Interviewer: The target is a PTS EIIA type-4 domain-containing protein from Dubosiella newyorkensis: MIGMIITGHAHFGTGMKSALTLLAGELNAIEAIDFEEGCTKTLLEAKIDEKCTKLLEVCDGVLIFCDLLGGTPFQCAALYARGRKDVKVLAGTNLGMLSEANLTRQFIADLDELAKSIETIGKDSVLYFQSKTEGN

The starting binder is a nanobody: QVQLVESGGGLVQAGGSLRLSCAASGFTFEIQQWAWFRRAPGKEREFVAAIGVLSGYTFYTDSVKGRFTISRDHAKNTVSLQMNSLRPEDTAVYYCATAVEYSPDFYWGQGTRVTVSA

Structure prediction before any mutation:
Amino acid sequence: MIGMIITGHAHFGTGMKSALTLLAGELNAIEAIDFEEGCTKTLLEAKIDEKCTKLLEVCDGVLIFCDLLGGTPFQCAALYARGRKDVKVLAGTNLGMLSEANLTRQFIADLDELAKSIETIGKDSVLYFQSKTEGN
Amino acid sequence: QVQLVESGGGLVQAGGSLRLSCAASGFTFEIQQWAWFRRAPGKEREFVAAIGVLSGYTFYTDSVKGRFTISRDHAKNTVSLQMNSLRPEDTAVYYCATAVEYSPDFYWGQGTRVTVSA
Repeated sequence: MIGMIITGHAHFGTGMKSALTLLAGELNAIEAIDFEEGCTKTLLEAKIDEKCTKLLEVCDGVLIFCDLLGGTPFQCAALYARGRKDVKVLAGTNLGMLSEANLTRQFIADLDELAKSIETIGKDSVLYFQSKTEGN
Repeated sequence: QVQLVESGGGLVQAGGSLRLSCAASGFTFEIQQWAWFRRAPGKEREFVAAIGVLSGYTFYTDSVKGRFTISRDHAKNTVSLQMNSLRPEDTAVYYCATAVEYSPDFYWGQGTRVTVSA
């Protein structure tokens, strides 16, 4: 099984985890880290390390989902994951990514394969809905 | 009552093909993902293939990539597994499974037997 960490500005982590819990019911091996006002990079890095360490006791790897590409949560996660094979990072997280990852992480043990698949799914879940005039 | 019913199993010679089907009934919530698992004699159940209902994205274990194709029919509430270029090591009981909205648990069928003779 691959563990998940959801982290981002303010309550992105806990808010997205709340939405995912509604969709999937009770969650296992999924953690949230909120980057709130007053939180330092050092504190955030320590929280990432703590959560990853605990998850890796029971998981074969960890996938970290960040809100904004290039934001502080992403920078901290990317630095933590550097040079590691057991931790990978995604940014630009949406609920479609989290939902698919939660279902698939139970079957797919290859962390890189999962991460690449979820990146594609995340891009494909973004749609500008254009309704058409009545006809047909 | 919630049910998953597999069909299409049987005996086939190596190099042959089979198409498995699984029909779901009695679900009140939307199915989010379909999967196929298999259990070979004396072994643990292993993942074969999955398809996400919303995404359409498919996942395969390495040993079946390029030979097996998972697909679904939303209107009929079914999933299929097309198995080509079958090998004796594909011999197993094949199980259909679903992940369903608002539930952490997977639902399982009773399985269909596939035997591939040398």

How does it sit?

Designer: The complexes are modelled, and every binding outcome is a prediction drawn from them, not a measurement. Numbering runs sequentially along each chain, with no antibody scheme.

The site is mostly helical. The binder's Phe37, Phe47 and Phe106 gather around the target's Phe107. In CDR2, Ser55 hydrogen-bonds to target Glu100, while Tyr57 and Phe59 cover target Thr104, Ile108, Ser117 and Ile121. Gln33 in CDR1 meets target Leu103 and Thr104, and Tyr102 in CDR3 pairs its backbone with that of target Leu23.

Interviewer: Does swapping Gln32 to Tyr in CDR1 and Ala99 to Leu in CDR3 leave the binder's affinity intact?

Designer: No, predicted affinity drops. Both original residues only graze target Leu103. The variant has no reliable placement, so contacts cannot explain the loss.

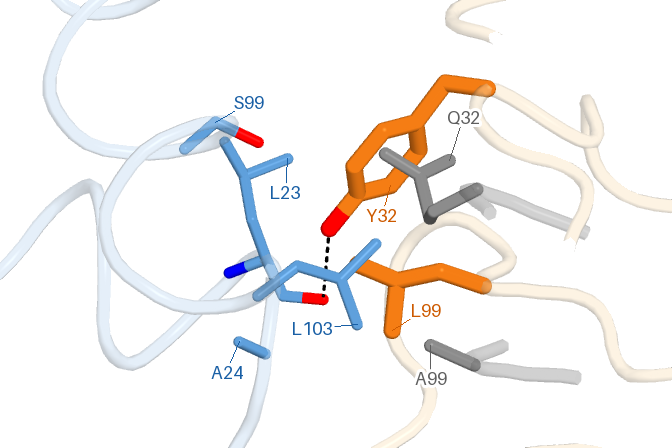
Gln32 to Tyr and Ala99 to Leu near target Ser99 and Leu103, with old side chains gray, new ones orange and target residues blue. Here and below, any dashes link polar atoms that lie close in one sampled model; the text follows the consensus of the predictions, so the two can differ.

Interviewer: With Ala35 to Leu in CDR1, plus Ala99 to Val and Phe106 to Trp in CDR3, is binding tighter or looser?

Designer: Neither; it is predicted to bind about as well. Leu35 and Val99 press more fully against target Phe107 and Leu103, but Trp106 gives up the contact with target Gln106. Gains and losses may cancel, and the starting design stays.

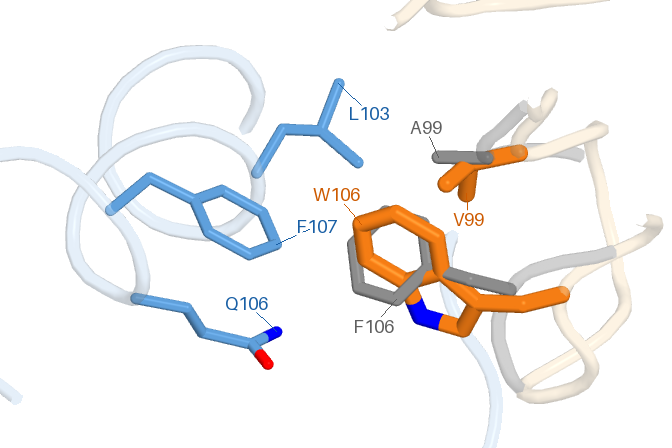
Phe106 to Trp and Ala99 to Val beside target Leu103, Gln106 and Phe107.

Interviewer: Do Gln32 to Arg and Tyr102 to Phe improve or worsen binding?

Designer: They improve predicted binding, and this becomes the working design. Where glutamine hardly reached, the longer Arg32 lies against target Leu23, Ala24 and Leu103 and hydrogen-bonds to Ser99. Phe102 keeps tyrosine's contacts, which need no hydroxyl. The new contacts are arginine's, though neither swap is tested alone.

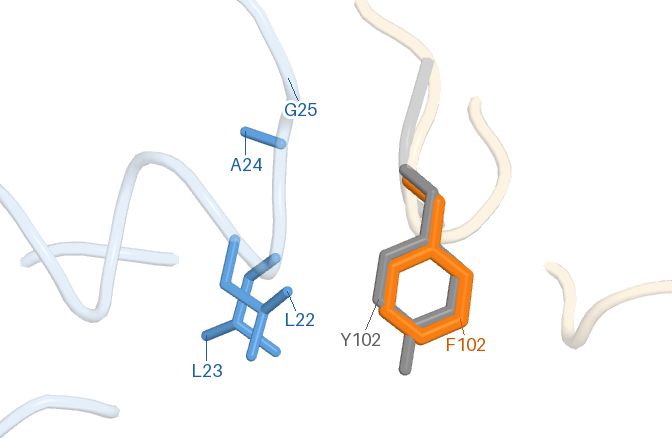
Tyr102 to Phe beside target Leu22 and Leu23.

Interviewer: Is the CDR3 variant with Ala99 to Lys and Glu101 to Leu an upgrade or a downgrade?

Designer: A predicted upgrade, and both swaps carry forward. Lys99 lays its long chain on target Leu103 and hydrogen-bonds to Gln106. Leu101 settles against target Leu23, which glutamate only brushed, plausibly a better hydrophobic match. The binder's Gln33 also gains a hydrogen bond to the Leu103 backbone.

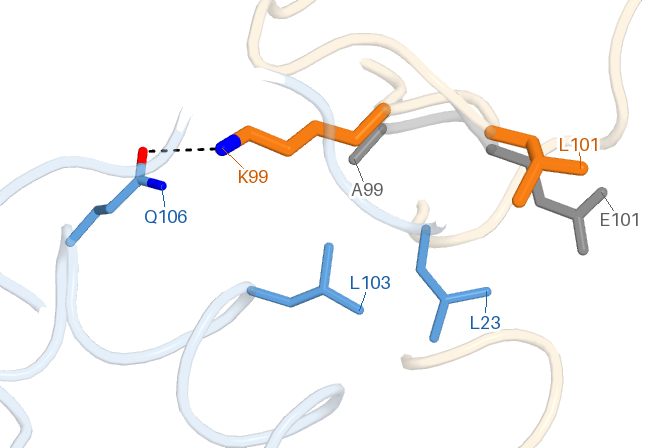
Ala99 to Lys and Glu101 to Leu with target Leu23, Leu103 and Gln106.

Interviewer: Is Gly52 to Leu in CDR2, with Phe102 to Tyr and Ser103 to Ile in CDR3, an upgrade?

Designer: Yes, a computed upgrade, and all three join the working design. Leu52 reaches target Glu100, Leu103 and Thr104, probably filling space that glycine left empty. Tyr102 retains the same contacts, and Ile103 only skims target Ala24. Meanwhile, the binder's Tyr57 trades a hydrogen bond with target Asp124 for contact with Ser117.

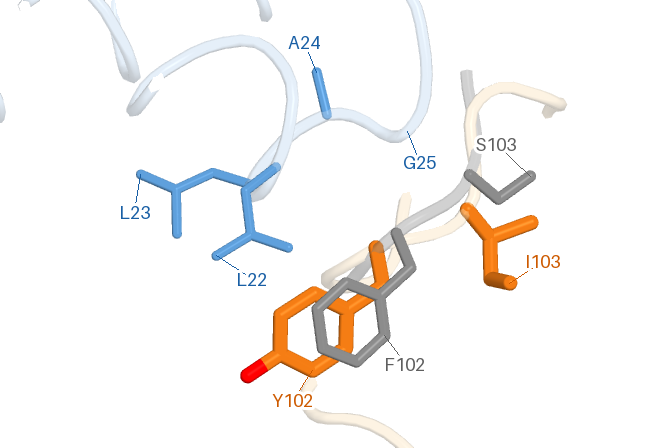
Phe102 to Tyr and Ser103 to Ile along target Leu22 through Gly25.

Interviewer: Summarise what Leu52 to Ile and Ser55 to Thr do to binding.

Designer: Greatly reduced binding, by prediction. Ile52 loses target Leu103, and Thr55 loses the hydrogen bond to target Glu100 despite keeping a hydroxyl. Both newcomers branch close to the backbone, which may fit this part of CDR2 poorly.

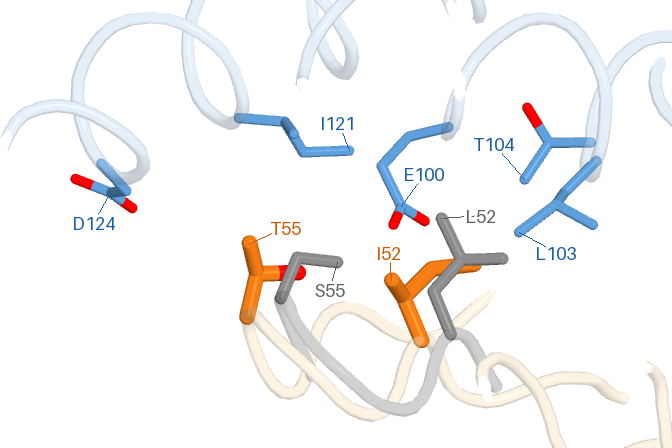
Leu52 to Ile and Ser55 to Thr near target Glu100, Leu103 and Ile121.

Interviewer: Does affinity hold up with Arg32 to Leu and Tyr102 to Arg?

Designer: No, modelled affinity falls. In the working design Arg32 now only grazes target Leu103, as does leucine. Arg102 preserves the backbone bond to target Leu23 but leaves Leu22, suggesting that an aromatic ring suits that hydrophobic neighbour better.

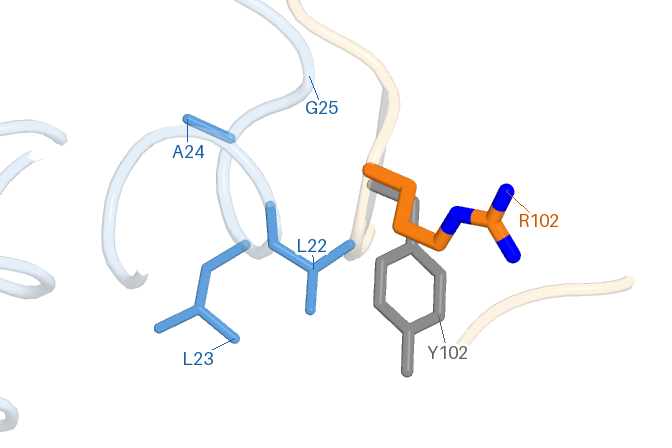
Tyr102 to Arg beside target Leu22 and Leu23.

Interviewer: Does a variant with Leu52 to Asp, Leu101 to Ile and Tyr102 to Leu bind more tightly or more loosely than the working design?

Designer: Much more loosely, the predictions say. No dependable pose emerges, so its contacts are unknown. Placing a negative Asp52 where leucine met target Glu100 could cause repulsion, but the other swaps alter the residues covering target Leu22 and Leu23.

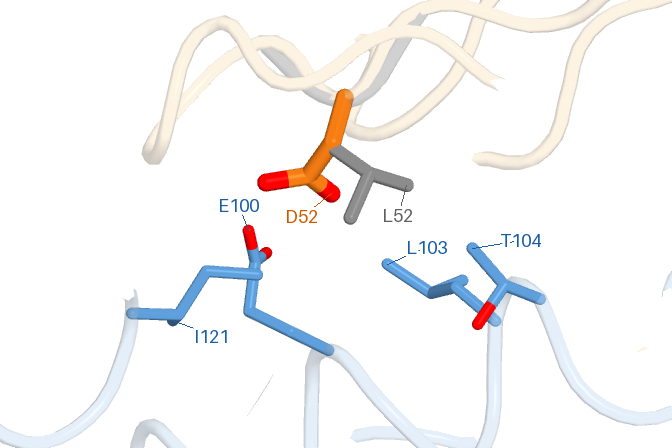
Leu52 to Asp near target Glu100 and Leu103, with the variant laid onto the earlier design's pose.

Interviewer: Do Glu30 to Leu in CDR1, Lys99 to Ala and Ile103 to Asn help or hurt?

Designer: They hurt predicted binding badly. Glu30 had no consistent partner and Ile103 little contact, so removing Lys99 from target Leu103 is a possible cause. Without a trustworthy pose, that remains a guess.

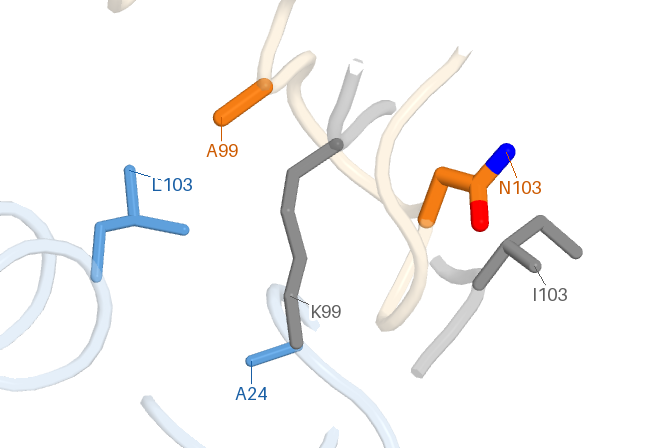
Lys99 to Ala and Ile103 to Asn near target Ala24 and Leu103.

Interviewer: Upgrade or downgrade for Tyr57 to Asn and Phe59 to Met, both in CDR2?

Designer: A large predicted downgrade. Tyr57 rested on target Ser117 and Ile121, whereas the small, polar Asn57 scarcely meets the surface. Met59 still reaches target Thr104 and Ile108, but the binder's Gln33, Ser55 and Lys99 all lose packing. The two rings may help seat the wider interface.

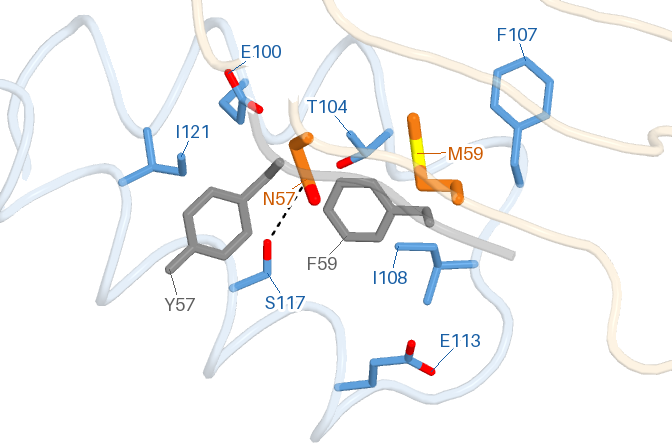
Tyr57 to Asn and Phe59 to Met facing target Thr104, Ile108, Ser117 and Ile121.

Interviewer: Is Gln33 to Leu, with Leu54 to Asn and Phe59 to Ser in CDR2, an upgrade?

Designer: No, a steep downgrade in the model, and the binder sits differently. Leu33 cannot make glutamine's side-chain bond to target Leu103 and meets Thr104 and Phe107 instead. Ser59 bonds to the target's Phe107 backbone but lacks the ring's broad coverage, which may be the costlier change. Position 54 stays peripheral.

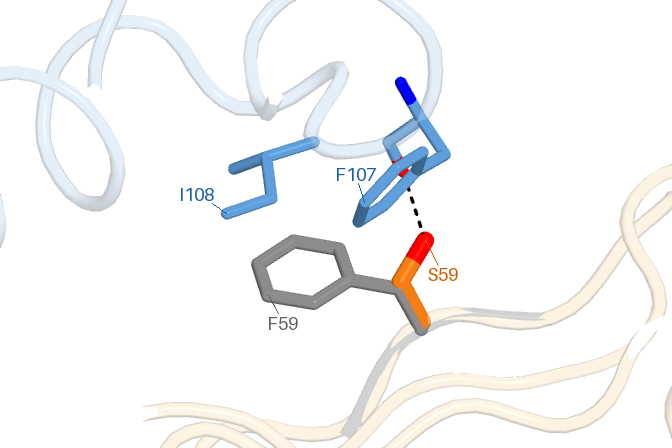
Phe59 to Ser near target Phe107 and Ile108, with the old binder laid onto the new pose.

Interviewer: Sum up the effect of Leu52 to Arg, Lys99 to Ile and, in CDR3, Pro104 to His.

Designer: Sharply reduced predicted binding. Leu52 and Lys99 both leaned on target Leu103, and Pro104 on target Glu26. The variant cannot be placed with confidence, so the loss cannot be traced to any one swap.

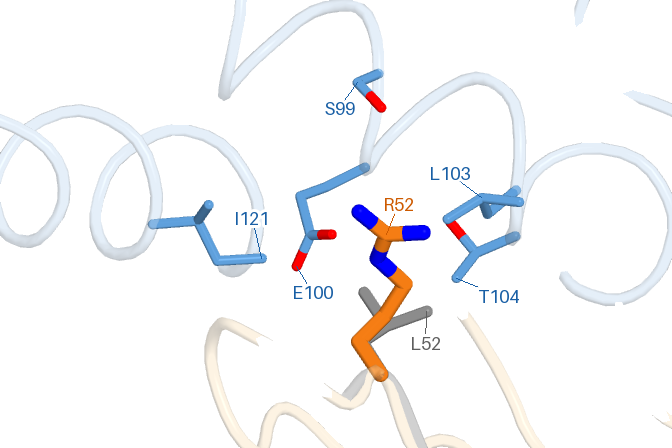
Leu52 to Arg near target Glu100, Leu103 and Thr104, with the variant laid onto the earlier design's pose.

Interviewer: Do Arg32 to Gln and Gln33 to Ala leave affinity intact?

Designer: Predicted affinity actually increases, making this the working design. Gln32 now rests on target Leu103, while Ala33 surrenders its predecessor's packing and hydrogen bond there. The binder's Ala35 gains target Phe107 and Lys99 bonds to the backbone of target Ala24, although Leu52 leaves target Thr104. A smaller residue at 33 may let its neighbours settle closer.

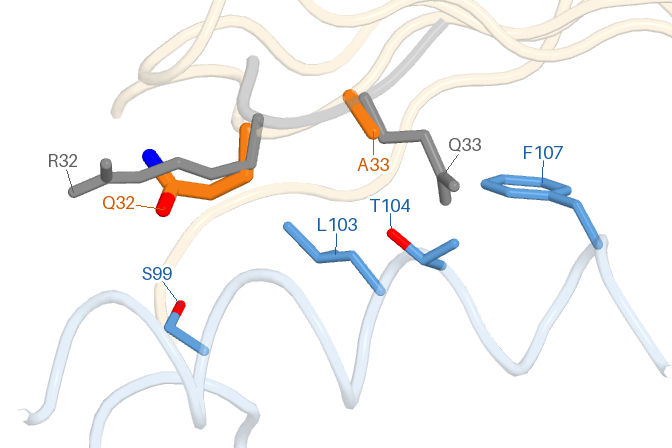
Arg32 to Gln and Gln33 to Ala beside target Leu103, Thr104 and Phe107.

Interviewer: Is binding tighter or looser with Ser55 to Lys and Phe59 to Leu?

Designer: Looser, as modelled. Lys55 reaches target Asp124 in place of serine's partners, Glu100 and Ile121. Leu59 exchanges target Ser117 for Phe107, and the binder's Leu52 comes away from target Glu100 and Leu103. The new contacts apparently fail to repay that disruption.

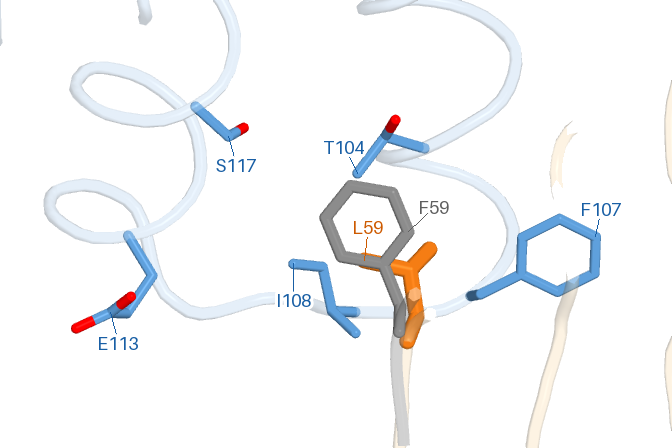
Phe59 to Leu among target Thr104, Phe107, Ile108 and Ser117.

Interviewer: Does pairing Ala33 to Gln with Lys99 to Ala improve or worsen binding?

Designer: It greatly worsens computed binding. Gln33 gains packing against target Leu103 and Phe107, but Ala99 cannot bond to target Ala24 and hardly reaches Leu103. The binder's Ala35 also loses Phe107, consistent with glutamine holding its neighbour away.

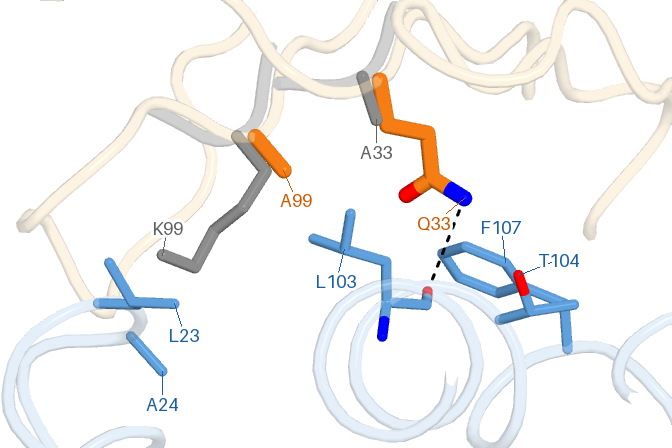
Ala33 to Gln and Lys99 to Ala near target Ala24, Leu103 and Phe107.

Interviewer: Is Lys99 to Glu with Ile103 to Tyr a step up or down?

Designer: A long step down in predicted binding. Glu99 still lies on target Leu103 and bonds to Gln106, but the Ala24 bond goes, probably because a carboxylate cannot donate to a backbone carbonyl as lysine can. Tyr103 stays marginal. The binder's Ala35 and Phe37 lose target Phe107, though its Phe47 picks up Ile108.

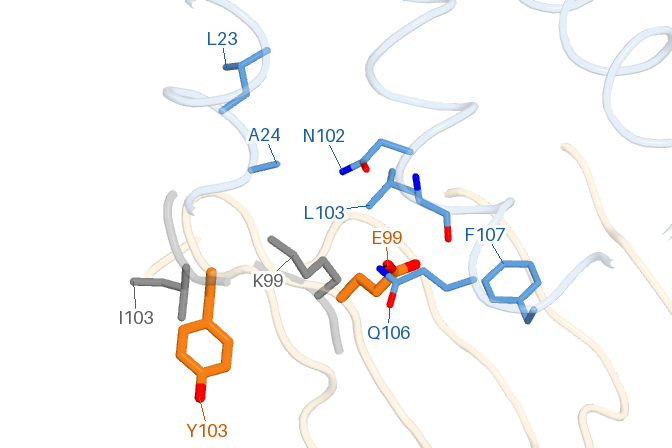
Lys99 to Glu and Ile103 to Tyr near target Ala24, Leu103 and Gln106.

Interviewer: Is Lys99 to Ala with Ile103 to Asn an upgrade?

Designer: No, a predicted downgrade. Binder position 103 just brushes target Ala24 either way, while Ala99 forfeits both the Ala24 bond and the packing on target Leu103. That points toward lysine mattering, without isolating it.

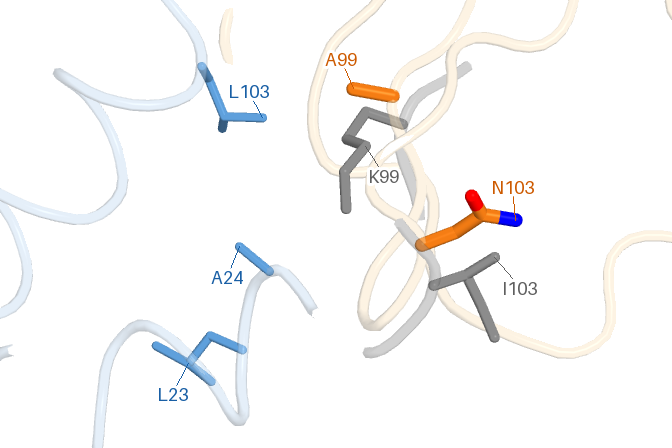
Lys99 to Ala and Ile103 to Asn beside target Leu23, Ala24 and Leu103.

Interviewer: What is the binding consequence of Phe59 to Trp and Pro104 to Met?

Designer: Much weaker predicted binding. Trp59 keeps phenylalanine's partners and adds target Glu113 and Leu114, while Met104 holds target Glu26 but loses Gly25. These contacts do not explain so large a fall; tryptophan's bulk or the loss of proline's rigidity might.

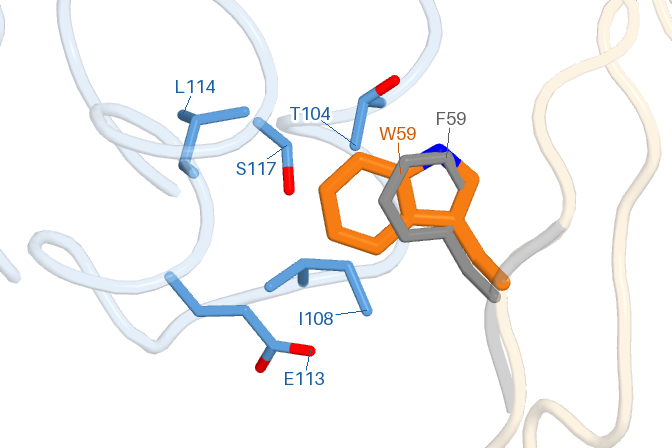
Phe59 to Trp among target Thr104, Ile108, Glu113, Leu114 and Ser117.

Interviewer: Which design comes out best overall?

Designer: The one that differs from the start by Gln33 to Ala, Gly52 to Leu, Ala99 to Lys, Glu101 to Leu and Ser103 to Ile. It is predicted to bind far better, with moderate confidence in the modelled interface.

Its sequence is: QVQLVESGGGLVQAGGSLRLSCAASGFTFEIQAWAWFRRAPGKEREFVAAILVLSGYTFYTDSVKGRFTISRDHAKNTVSLQMNSLRPEDTAVYYCATKVLYIPDFYWGQGTRVTVSA

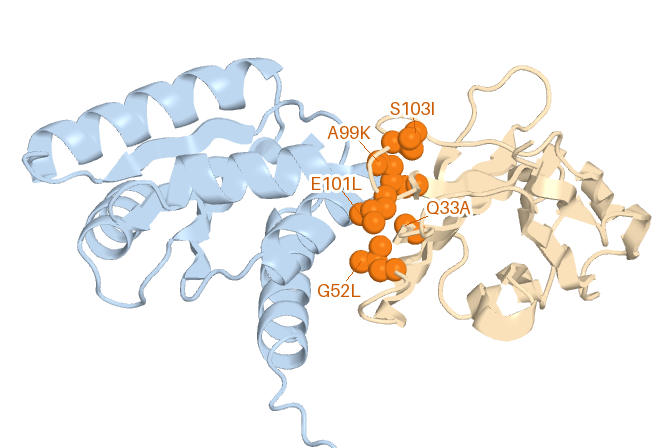
The whole final complex, with the target pale blue, the binder pale orange and side chains that differ from the start as orange spheres.

Interviewer: What does this target want from a binder?

Designer: The predictions favor a hydrophobic cradle for target Phe107, formed by the binder's Ala35, Phe37, Phe47, Ala50 and Phe106, with a small residue nearby at 33. In CDR2 they favor Leu52 against target Leu103, Ser55 bonding to target Glu100, and the rings of Tyr57 and Phe59 across the helical surface.

In CDR3 they favor Lys99, long enough to cover target Leu103 and donate a hydrogen bond to Ala24. Leu101 and an aromatic residue at 102 cover target Leu22 and Leu23, with Pro104 against the adjoining loop.

Because the swaps come in groups, these preferences are inferences. The predictions argue against charge or branching near the backbone at binder position 52, replacing Ser55, shrinking Tyr57, resizing Phe59, losing the ring at 102, and exchanging Lys99 for a short or acidic side chain.